Client: How does a binder grip a site with so few large side chains? The target is 50S ribosomal protein L15 from Betaproteobacteria, possibly just one domain of it. The site is rich in alanine and glycine, with a few larger hydrophobic and charged residues among them, and the starting design is a 93-residue minibinder.

Target sequence: MTRERNFEVRLTELERLPIDEIDLLALQAAGVVPGAALAAKVILSGAITRKVTLRGVGATKGARAAIEAAGGSVTE

Starting binder: SYEKILKEVRESKNLSEEELYRYADKIIDILEAVKSSKEKKEALDFVKIFYELIKEKYKNNPEIVRDFRVNLINFLELKEEPEFQEFAEYLKQ

Predicted starting complex, target first:
């Protein structure tokens, strides 16, 4: 538990969620990350084609570009 | 180095999606970091070779290559550098 509190999330995992505004609590509630997760970071894996807004969830430079290209945004 | 990455990809029998995404994010970090025209050209030449390799490695899973291509295009089109814009157009063909 002391090391694995920061989780990677794929673009495809965002795409599948039925919500547009996504924060850590939403990711925990959907089971994308464990309930004990302290942080999540979206990585450049898979695809995102719908508008999503990340709040308090990080993204790699590539994942941010993909989210923005679909009309979304990333705010820390 | 570019040659080390290309060797790893060529020699891999089972290049996983996880490995591909790590290379994809590394490629984008490289493209953000290069500044001179020479560095950009070398990096883009590397990316072109890498792209041809993954097209062969994933010939039976074209959606993986399509996602990589689209994600790279989306990044390149955000950049003002003409070399990156030209490469984005190449990828769209």
């Amino acid at each position: 538990m002391t090391r694995e509190r920061n989780f990677e999330v794929r673009l495809t995992e965002l795409e599948r969620l039925p919500i547009d505004e996504i924060d850590l609590l939403a990711l925990q509630a959907a089971g994308v990350v464990p309930g004990a997760a302290l942080a999540a970071k979206v990585i450049l894996s898979g695809a995102i084609t719908r508008k999503v807004t990340l709040r308090g969830v990080g993204a790699t430079k590539g994942a941010r570009a993909a989210i923005e290209a679909a009309g979304g945004s990333v705010t820390e | 180095s570019y040659e080390k990455i290309l060797k790893e990809v060529r020699e891999s029998k089972n290049l996983s999606e996880e490995e591909l995404y790590r290379y994809a994010d590394k490629i984008i970090d490289i493209l953000e970091a290069v500044k001179s025209s020479k560095e950009k050209k070398e990096a883009l030449d590397f990316v072109k070779i890498f792209y041809e390799l993954i097209k062969e490695k994933y010939k039976n899973n074209p959606e993986i290559v399509r996602d990589f291509r689209v994600n790279l295009i989306n990044f390149l089109e955000l950049k003002e550098e003409p070399e990156f814009q030209e490469f984005a157009e190449y990828l769209k063909q």

Consultant: Small residues leave backbone within reach, so a binder has both a shallow surface to fit and polar groups to satisfy. Here the binder's helix 2 runs past target Glu8, Ile43 to Ser45 and Thr60 to Gly62, while its helix 4 meets target Leu44, Gly46, Ala65 and Ala69. All the structures and binding effects we discuss are computed, and none has been measured.

Client: The first trial is Phe75His, in helix 4. The phenylalanine rests against target Ala65. What happens?

Consultant: Predicted affinity falls sharply. No reliable bound arrangement emerges, so there are no new contacts to read. Histidine keeps a ring but adds polar nitrogens, which are probably costly to bury against an alanine methyl group.

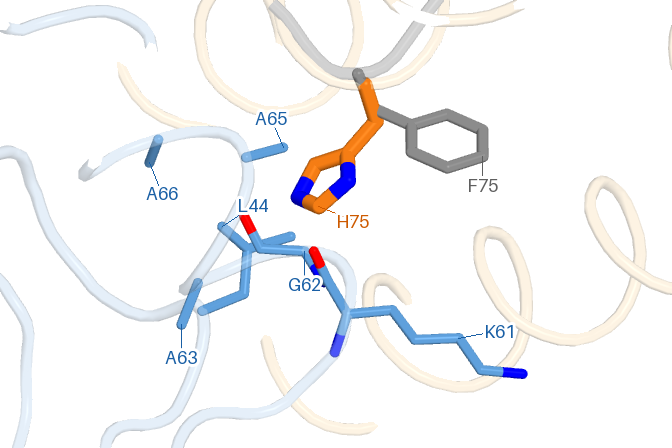
Phe75His laid onto the earlier design's pose near target Leu44, Lys61, Gly62 and Ala65, with the old side chain gray, the new one orange and target residues blue. These views use one predicted model apiece and draw its polar contacts as dashes; the discussion ignores those that don't recur across predictions.

Client: What about Asp67Thr, where the helix 4 aspartate lies against target Gly46?

Consultant: It is predicted to be neutral, so the starting design stays. Threonine still meets Gly46. Elsewhere, binder Glu18 gains a salt bridge to target Arg10, and binder Tyr21 trades its contacts with target Glu8 and Ile43 for one with Leu44. A negative charge seems dispensable at position 67.

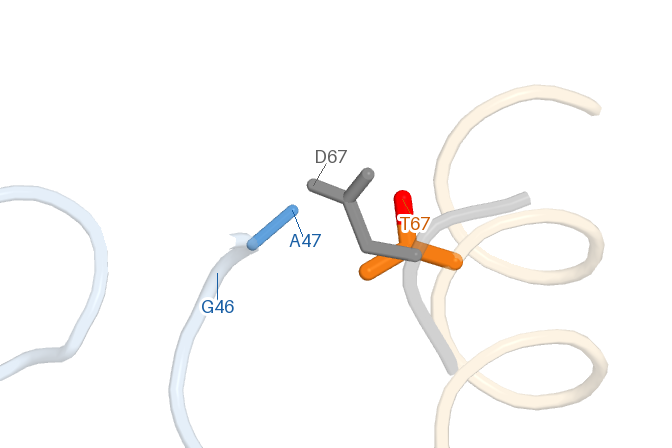
Asp67Thr beside target Gly46 and Ala47.

Client: Asn14Ser changes a binder loop residue that has no lasting contact with the target. Does it matter?

Consultant: Predicted affinity is essentially unchanged, and the edit is not kept. Serine makes no steady contact either, and one small polar residue presumably serves the loop as well as another.

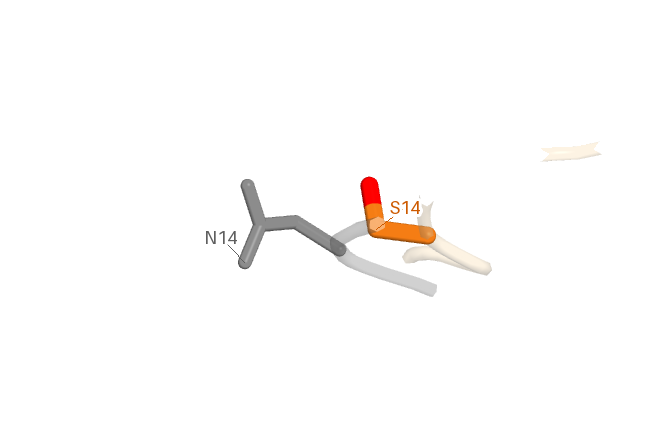
Asn14Ser, with no target residue near enough to draw.

Client: Next is Asn71Leu, in helix 4. The asparagine touches target Leu44 and hydrogen-bonds to the backbone of Gly46.

Consultant: The predicted effect is strongly negative, and the binder's placement becomes uncertain. Leucine is similar in size and might seem a natural neighbour for Leu44, but its side chain cannot form hydrogen bonds. It would probably leave the target's backbone without a partner.

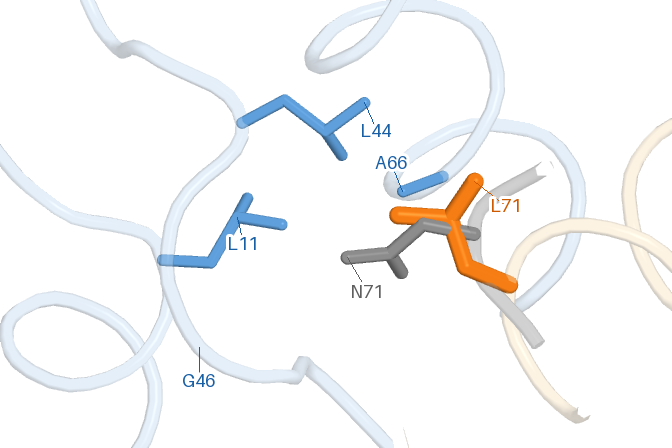
Asn71Leu near target Leu11, Leu44, Gly46 and Ala66.

Client: In helix 2, Tyr21 hydrogen-bonds to target Glu8 and contacts Ile43 and Ser45. How does Tyr21Trp fare?

Consultant: It is a far better predicted binder and becomes the best design so far. Tryptophan gives up Glu8 and Ile43 and lies against Leu44 and Ser45. Its broader ring probably covers this loop more fully, outweighing the lost hydrogen bond. Merely reaching Leu44 seems insufficient, since tyrosine does so in the Asp67Thr variant with no predicted gain.

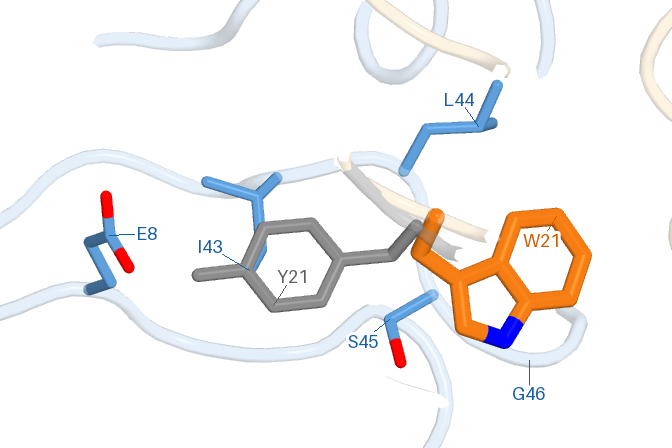
Tyr21Trp with target Glu8, Ile43, Leu44, Ser45 and Gly46.

Client: With Trp21 in place, what does Asn61Glu do? This binder loop asparagine has no regular partner on the target.

Consultant: The edit is predicted to be neutral and is left behind. Glutamate finds no partner either, so the added charge probably just faces solvent.

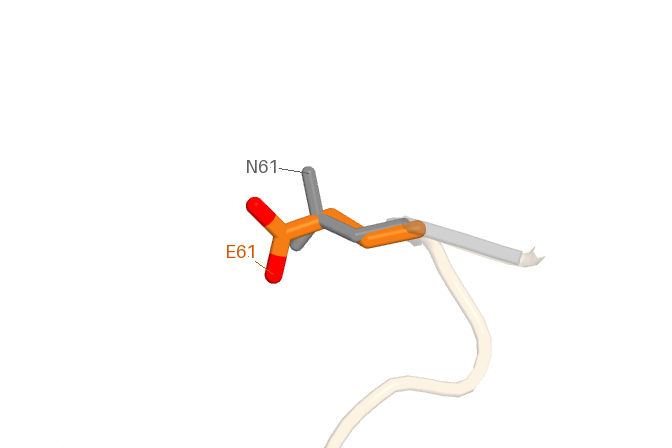
Asn61Glu, with no target residue in drawing range.

Client: And Val70Thr? The valine is in helix 4 but makes no sustained target contact.

Consultant: No real change in affinity is expected, and valine stays. Threonine has nearly the same shape, with a hydroxyl replacing a methyl, and it also stays clear of the target. Belonging to a contacting helix does not put a residue in the interface.

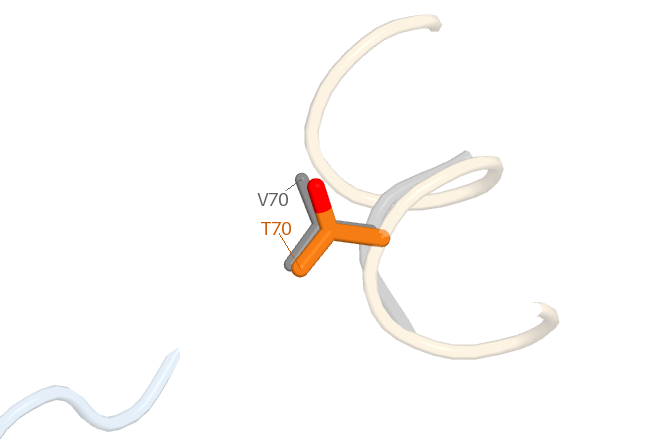
Val70Thr, with no target residue close enough to show.

Client: Lys7Arg is in helix 1, where the lysine has no steady contact with the target.

Consultant: The predicted effect is negligible, so the best design so far stands. Arginine preserves the positive charge and likewise does not engage the target.

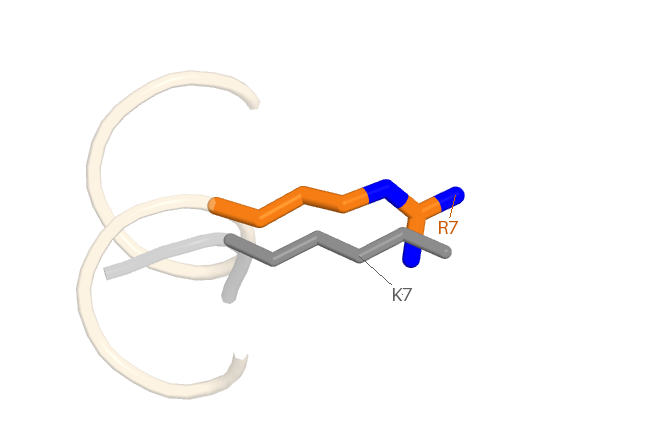
Lys7Arg, with no target residue nearby to draw.

Client: Now Asp67Asn, at the binder aspartate that sits against target Gly46. What is the result?

Consultant: It is expected to reduce affinity greatly, and is dropped. Asparagine only grazes Gly46 and Ala47. Lost charge alone is a poor explanation, because uncharged threonine is tolerated, although that trial precedes Trp21. Keeping close to Gly46 may be what matters, but the contacts do not account well for so large an effect.

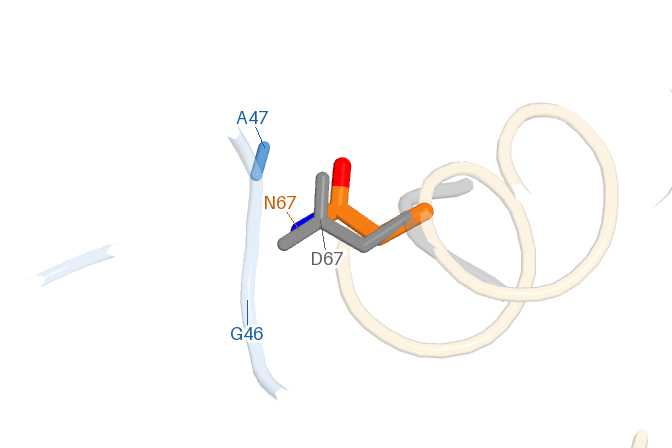
Asp67Asn beside target Gly46 and Ala47.

Client: Further along helix 4, Asn74 contacts target Ala69. What comes of Asn74Met?

Consultant: This is a much poorer predicted binder, with no dependable docking position. A hydrophobic side chain sounds suitable beside alanine, but methionine is longer and may not fit where the helices meet. Without a trustworthy structure, that remains a guess.

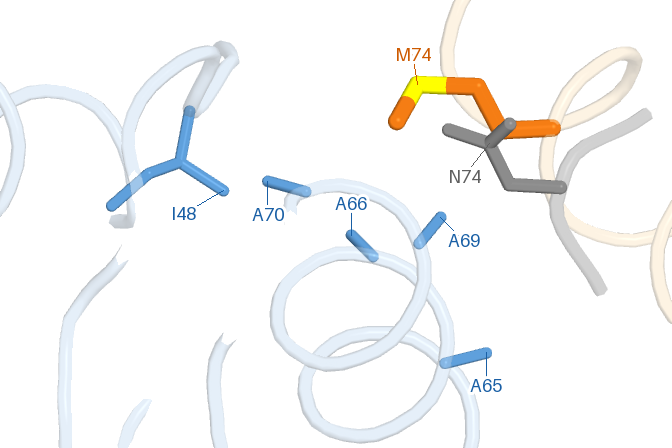
Asn74Met near target Ile48, Ala65, Ala66, Ala69 and Ala70.

Client: Ala24, in helix 2, only brushes target Leu44. What does Ala24Val give?

Consultant: Predicted affinity falls a long way, so alanine stays. Valine does pack against Leu44, but binder Asp67 loses its contact with target Gly46. The extra bulk probably props the surfaces apart, so a new contact in one place can cost the fit in another.

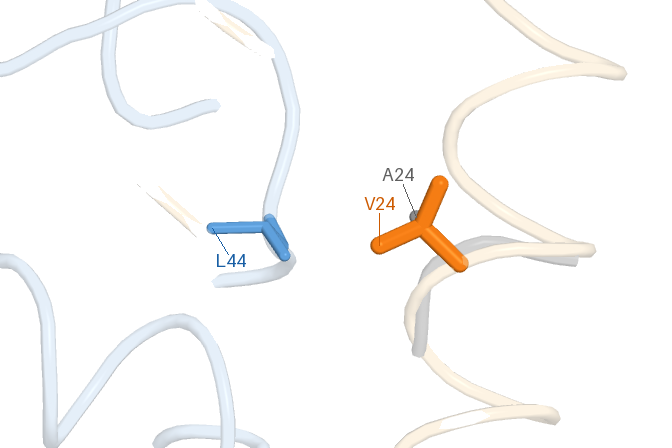
Ala24Val next to target Leu44.

Client: How about Leu78Phe? That helix 4 leucine sits on target Ala65.

Consultant: It is predicted to be strongly deleterious and is not kept. Phenylalanine meets Glu68 and Ala69 instead, and the interface shifts. Binder Asp25 swaps its backbone hydrogen bond from target Leu44 to Gly62 and stops packing on Thr60. Binder Ile28 loses target Lys61, while binder Asp67 and Asn71 pick up target Ala47. The ring probably cannot occupy leucine's place, and the rearranged contacts seem a poor substitute.

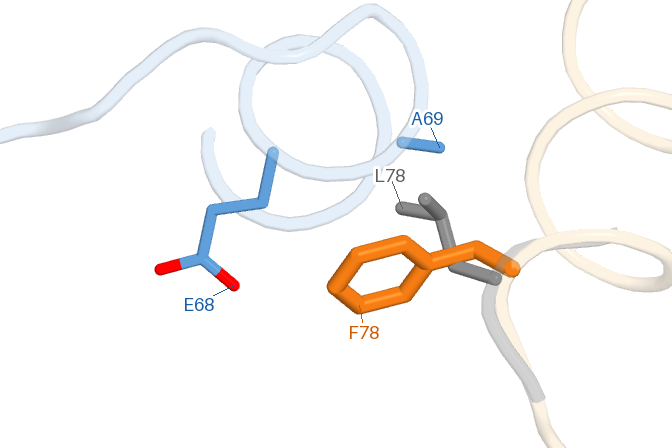
Leu78Phe with target Glu68 and Ala69, the old binder laid onto the new pose.

Client: Glu32Asp shortens an acidic side chain in helix 2. The glutamate lies against target Lys61 without a salt bridge.

Consultant: The predicted effect is clearly positive, and Asp32 joins Trp21 in the best design so far. Aspartate keeps the packing and forms a salt bridge with Lys61, while binder Asp29 loses its own bridge to that lysine. The shorter, less flexible side chain may hold the charge in a better position.

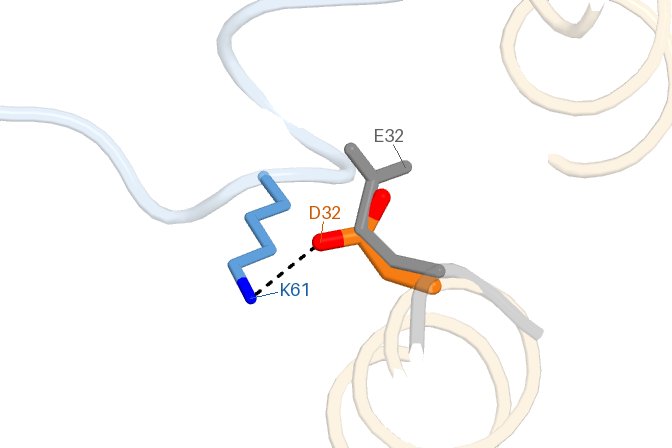
Glu32Asp beside target Lys61.

Client: Binder Asp25, in helix 2, contacts target Leu44 and Thr60, hydrogen-bonding to Thr60 and to the Leu44 backbone. What does Asp25Asn do?

Consultant: Predicted affinity holds about level, and aspartate is retained. Asparagine keeps those hydrogen bonds and the packing on Leu44, though not the packing on Thr60. Binder Asp29 regains its salt bridge to target Lys61. Hydrogen bonding appears to matter more than charge at position 25.

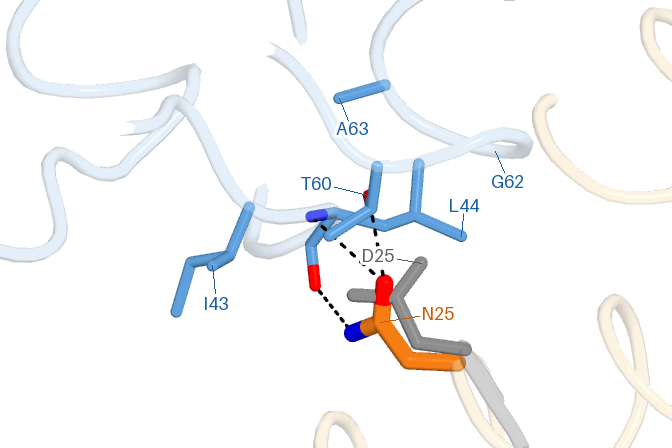
Asp25Asn among target Ile43, Leu44, Thr60, Gly62 and Ala63.

Client: Asn71Leu comes up again, now alongside Trp21 and Asp32. The asparagine still touches target Leu44 and bonds to the Gly46 backbone.

Consultant: Once more, a large loss of affinity is predicted, with no convincing bound structure. The same result in both backgrounds supports the inference that this position needs a polar partner for the target backbone.

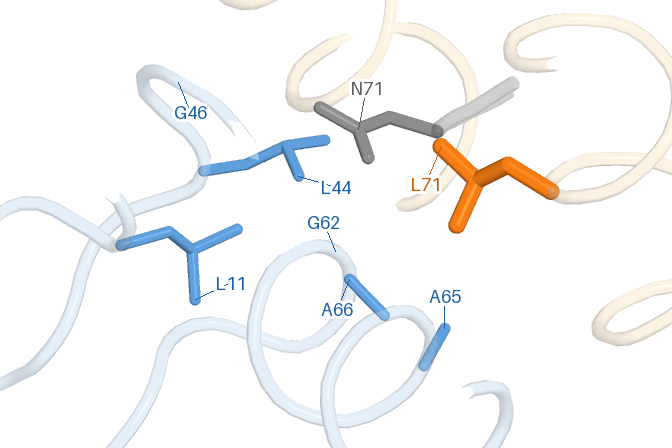
Asn71Leu near target Leu11, Leu44, Gly46, Gly62, Ala65 and Ala66.

Client: In helix 2, Ile28 presses against target Lys61 and Gly62. What about Ile28Val?

Consultant: It is expected to enhance affinity appreciably, and is carried into the best design so far. Valine touches the same residues, so the contacts alone do not explain the gain. Glycine has no side chain, and removing a carbon may let the helix settle more comfortably against it.

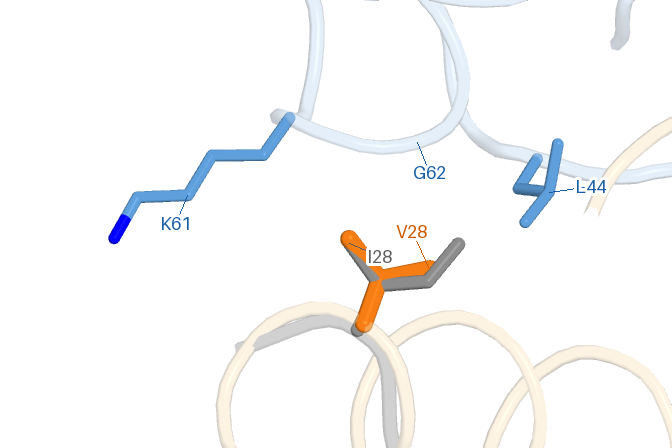
Ile28Val with target Leu44, Lys61 and Gly62.

Client: And Ala24Trp, at the binder alanine that just skims target Leu44?

Consultant: The predicted effect is severely negative, and the edit is discarded. The complex has no well-defined arrangement. Together with the valine result, this suggests that position 24 has little room for anything beyond a methyl group.

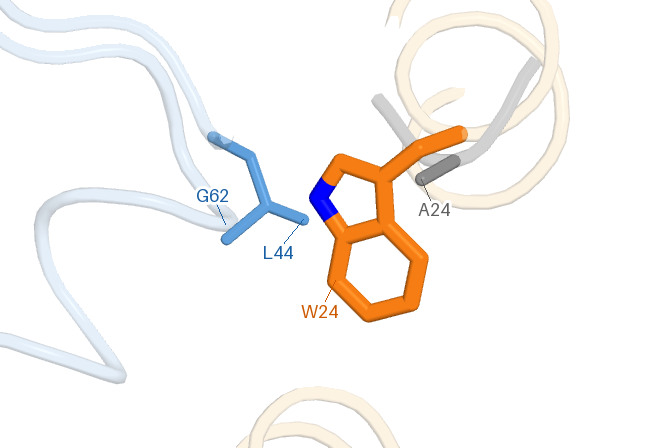
Ala24Trp laid onto the earlier design's pose, near target Leu44 and Gly62.

Client: Which design comes out best overall?

Consultant: The one carrying Tyr21Trp/Ile28Val/Glu32Asp, all in helix 2. It is a far better predicted binder than the starting design, and its interface is modelled with confidence.

Final binder: SYEKILKEVRESKNLSEEELWRYADKIVDILDAVKSSKEKKEALDFVKIFYELIKEKYKNNPEIVRDFRVNLINFLELKEEPEFQEFAEYLKQ

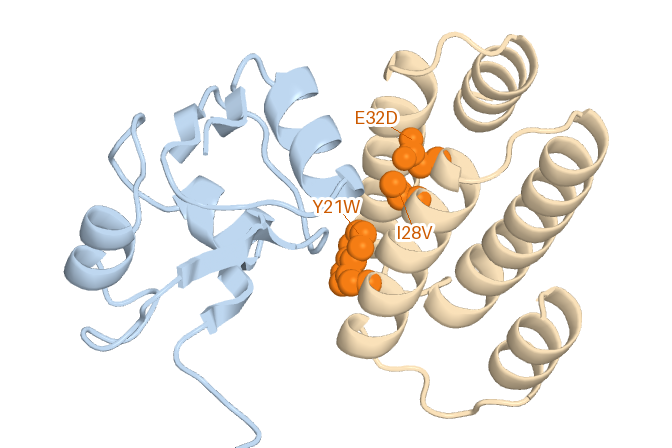
The whole final complex, with the target pale blue, the binder pale orange and the side chains that differ from the start as orange spheres.

Client: So what does this target want from a binder?

Consultant: The predictions favor a close fit by two helices, with polar groups placed to meet exposed backbone. On binder helix 2, they favor a broad aromatic at 21, where tryptophan covers target Leu44 to Gly46, and a small alanine at 24. Position 25 takes aspartate or asparagine to hydrogen-bond with target Thr60 and the Leu44 backbone. A compact valine at 28 suits target Lys61 and Gly62, and a short acid at 32 pairs with Lys61. Binder Arg22 keeps a salt bridge to target Glu8, though no trial tests its value.

On binder helix 4, the predictions favor asparagine at 71 for the backbone of target Gly46, with aspartate at 67 lying against that glycine. Threonine is tolerated at 67 in the starting design. Binder Asn74 meets target Ala69, while binder Phe75 and Leu78 supply hydrophobic cover for target Ala65.

They disfavor added bulk at 24, 74 or 78, leucine at 71, histidine at 75 and asparagine at 67. The edits away from the interface, at 7, 14, 61 and 70, make little predicted difference. Within it, the predictions favor choosing each side chain for its exact space and partner, and avoid rewarding size or hydrophobicity alone.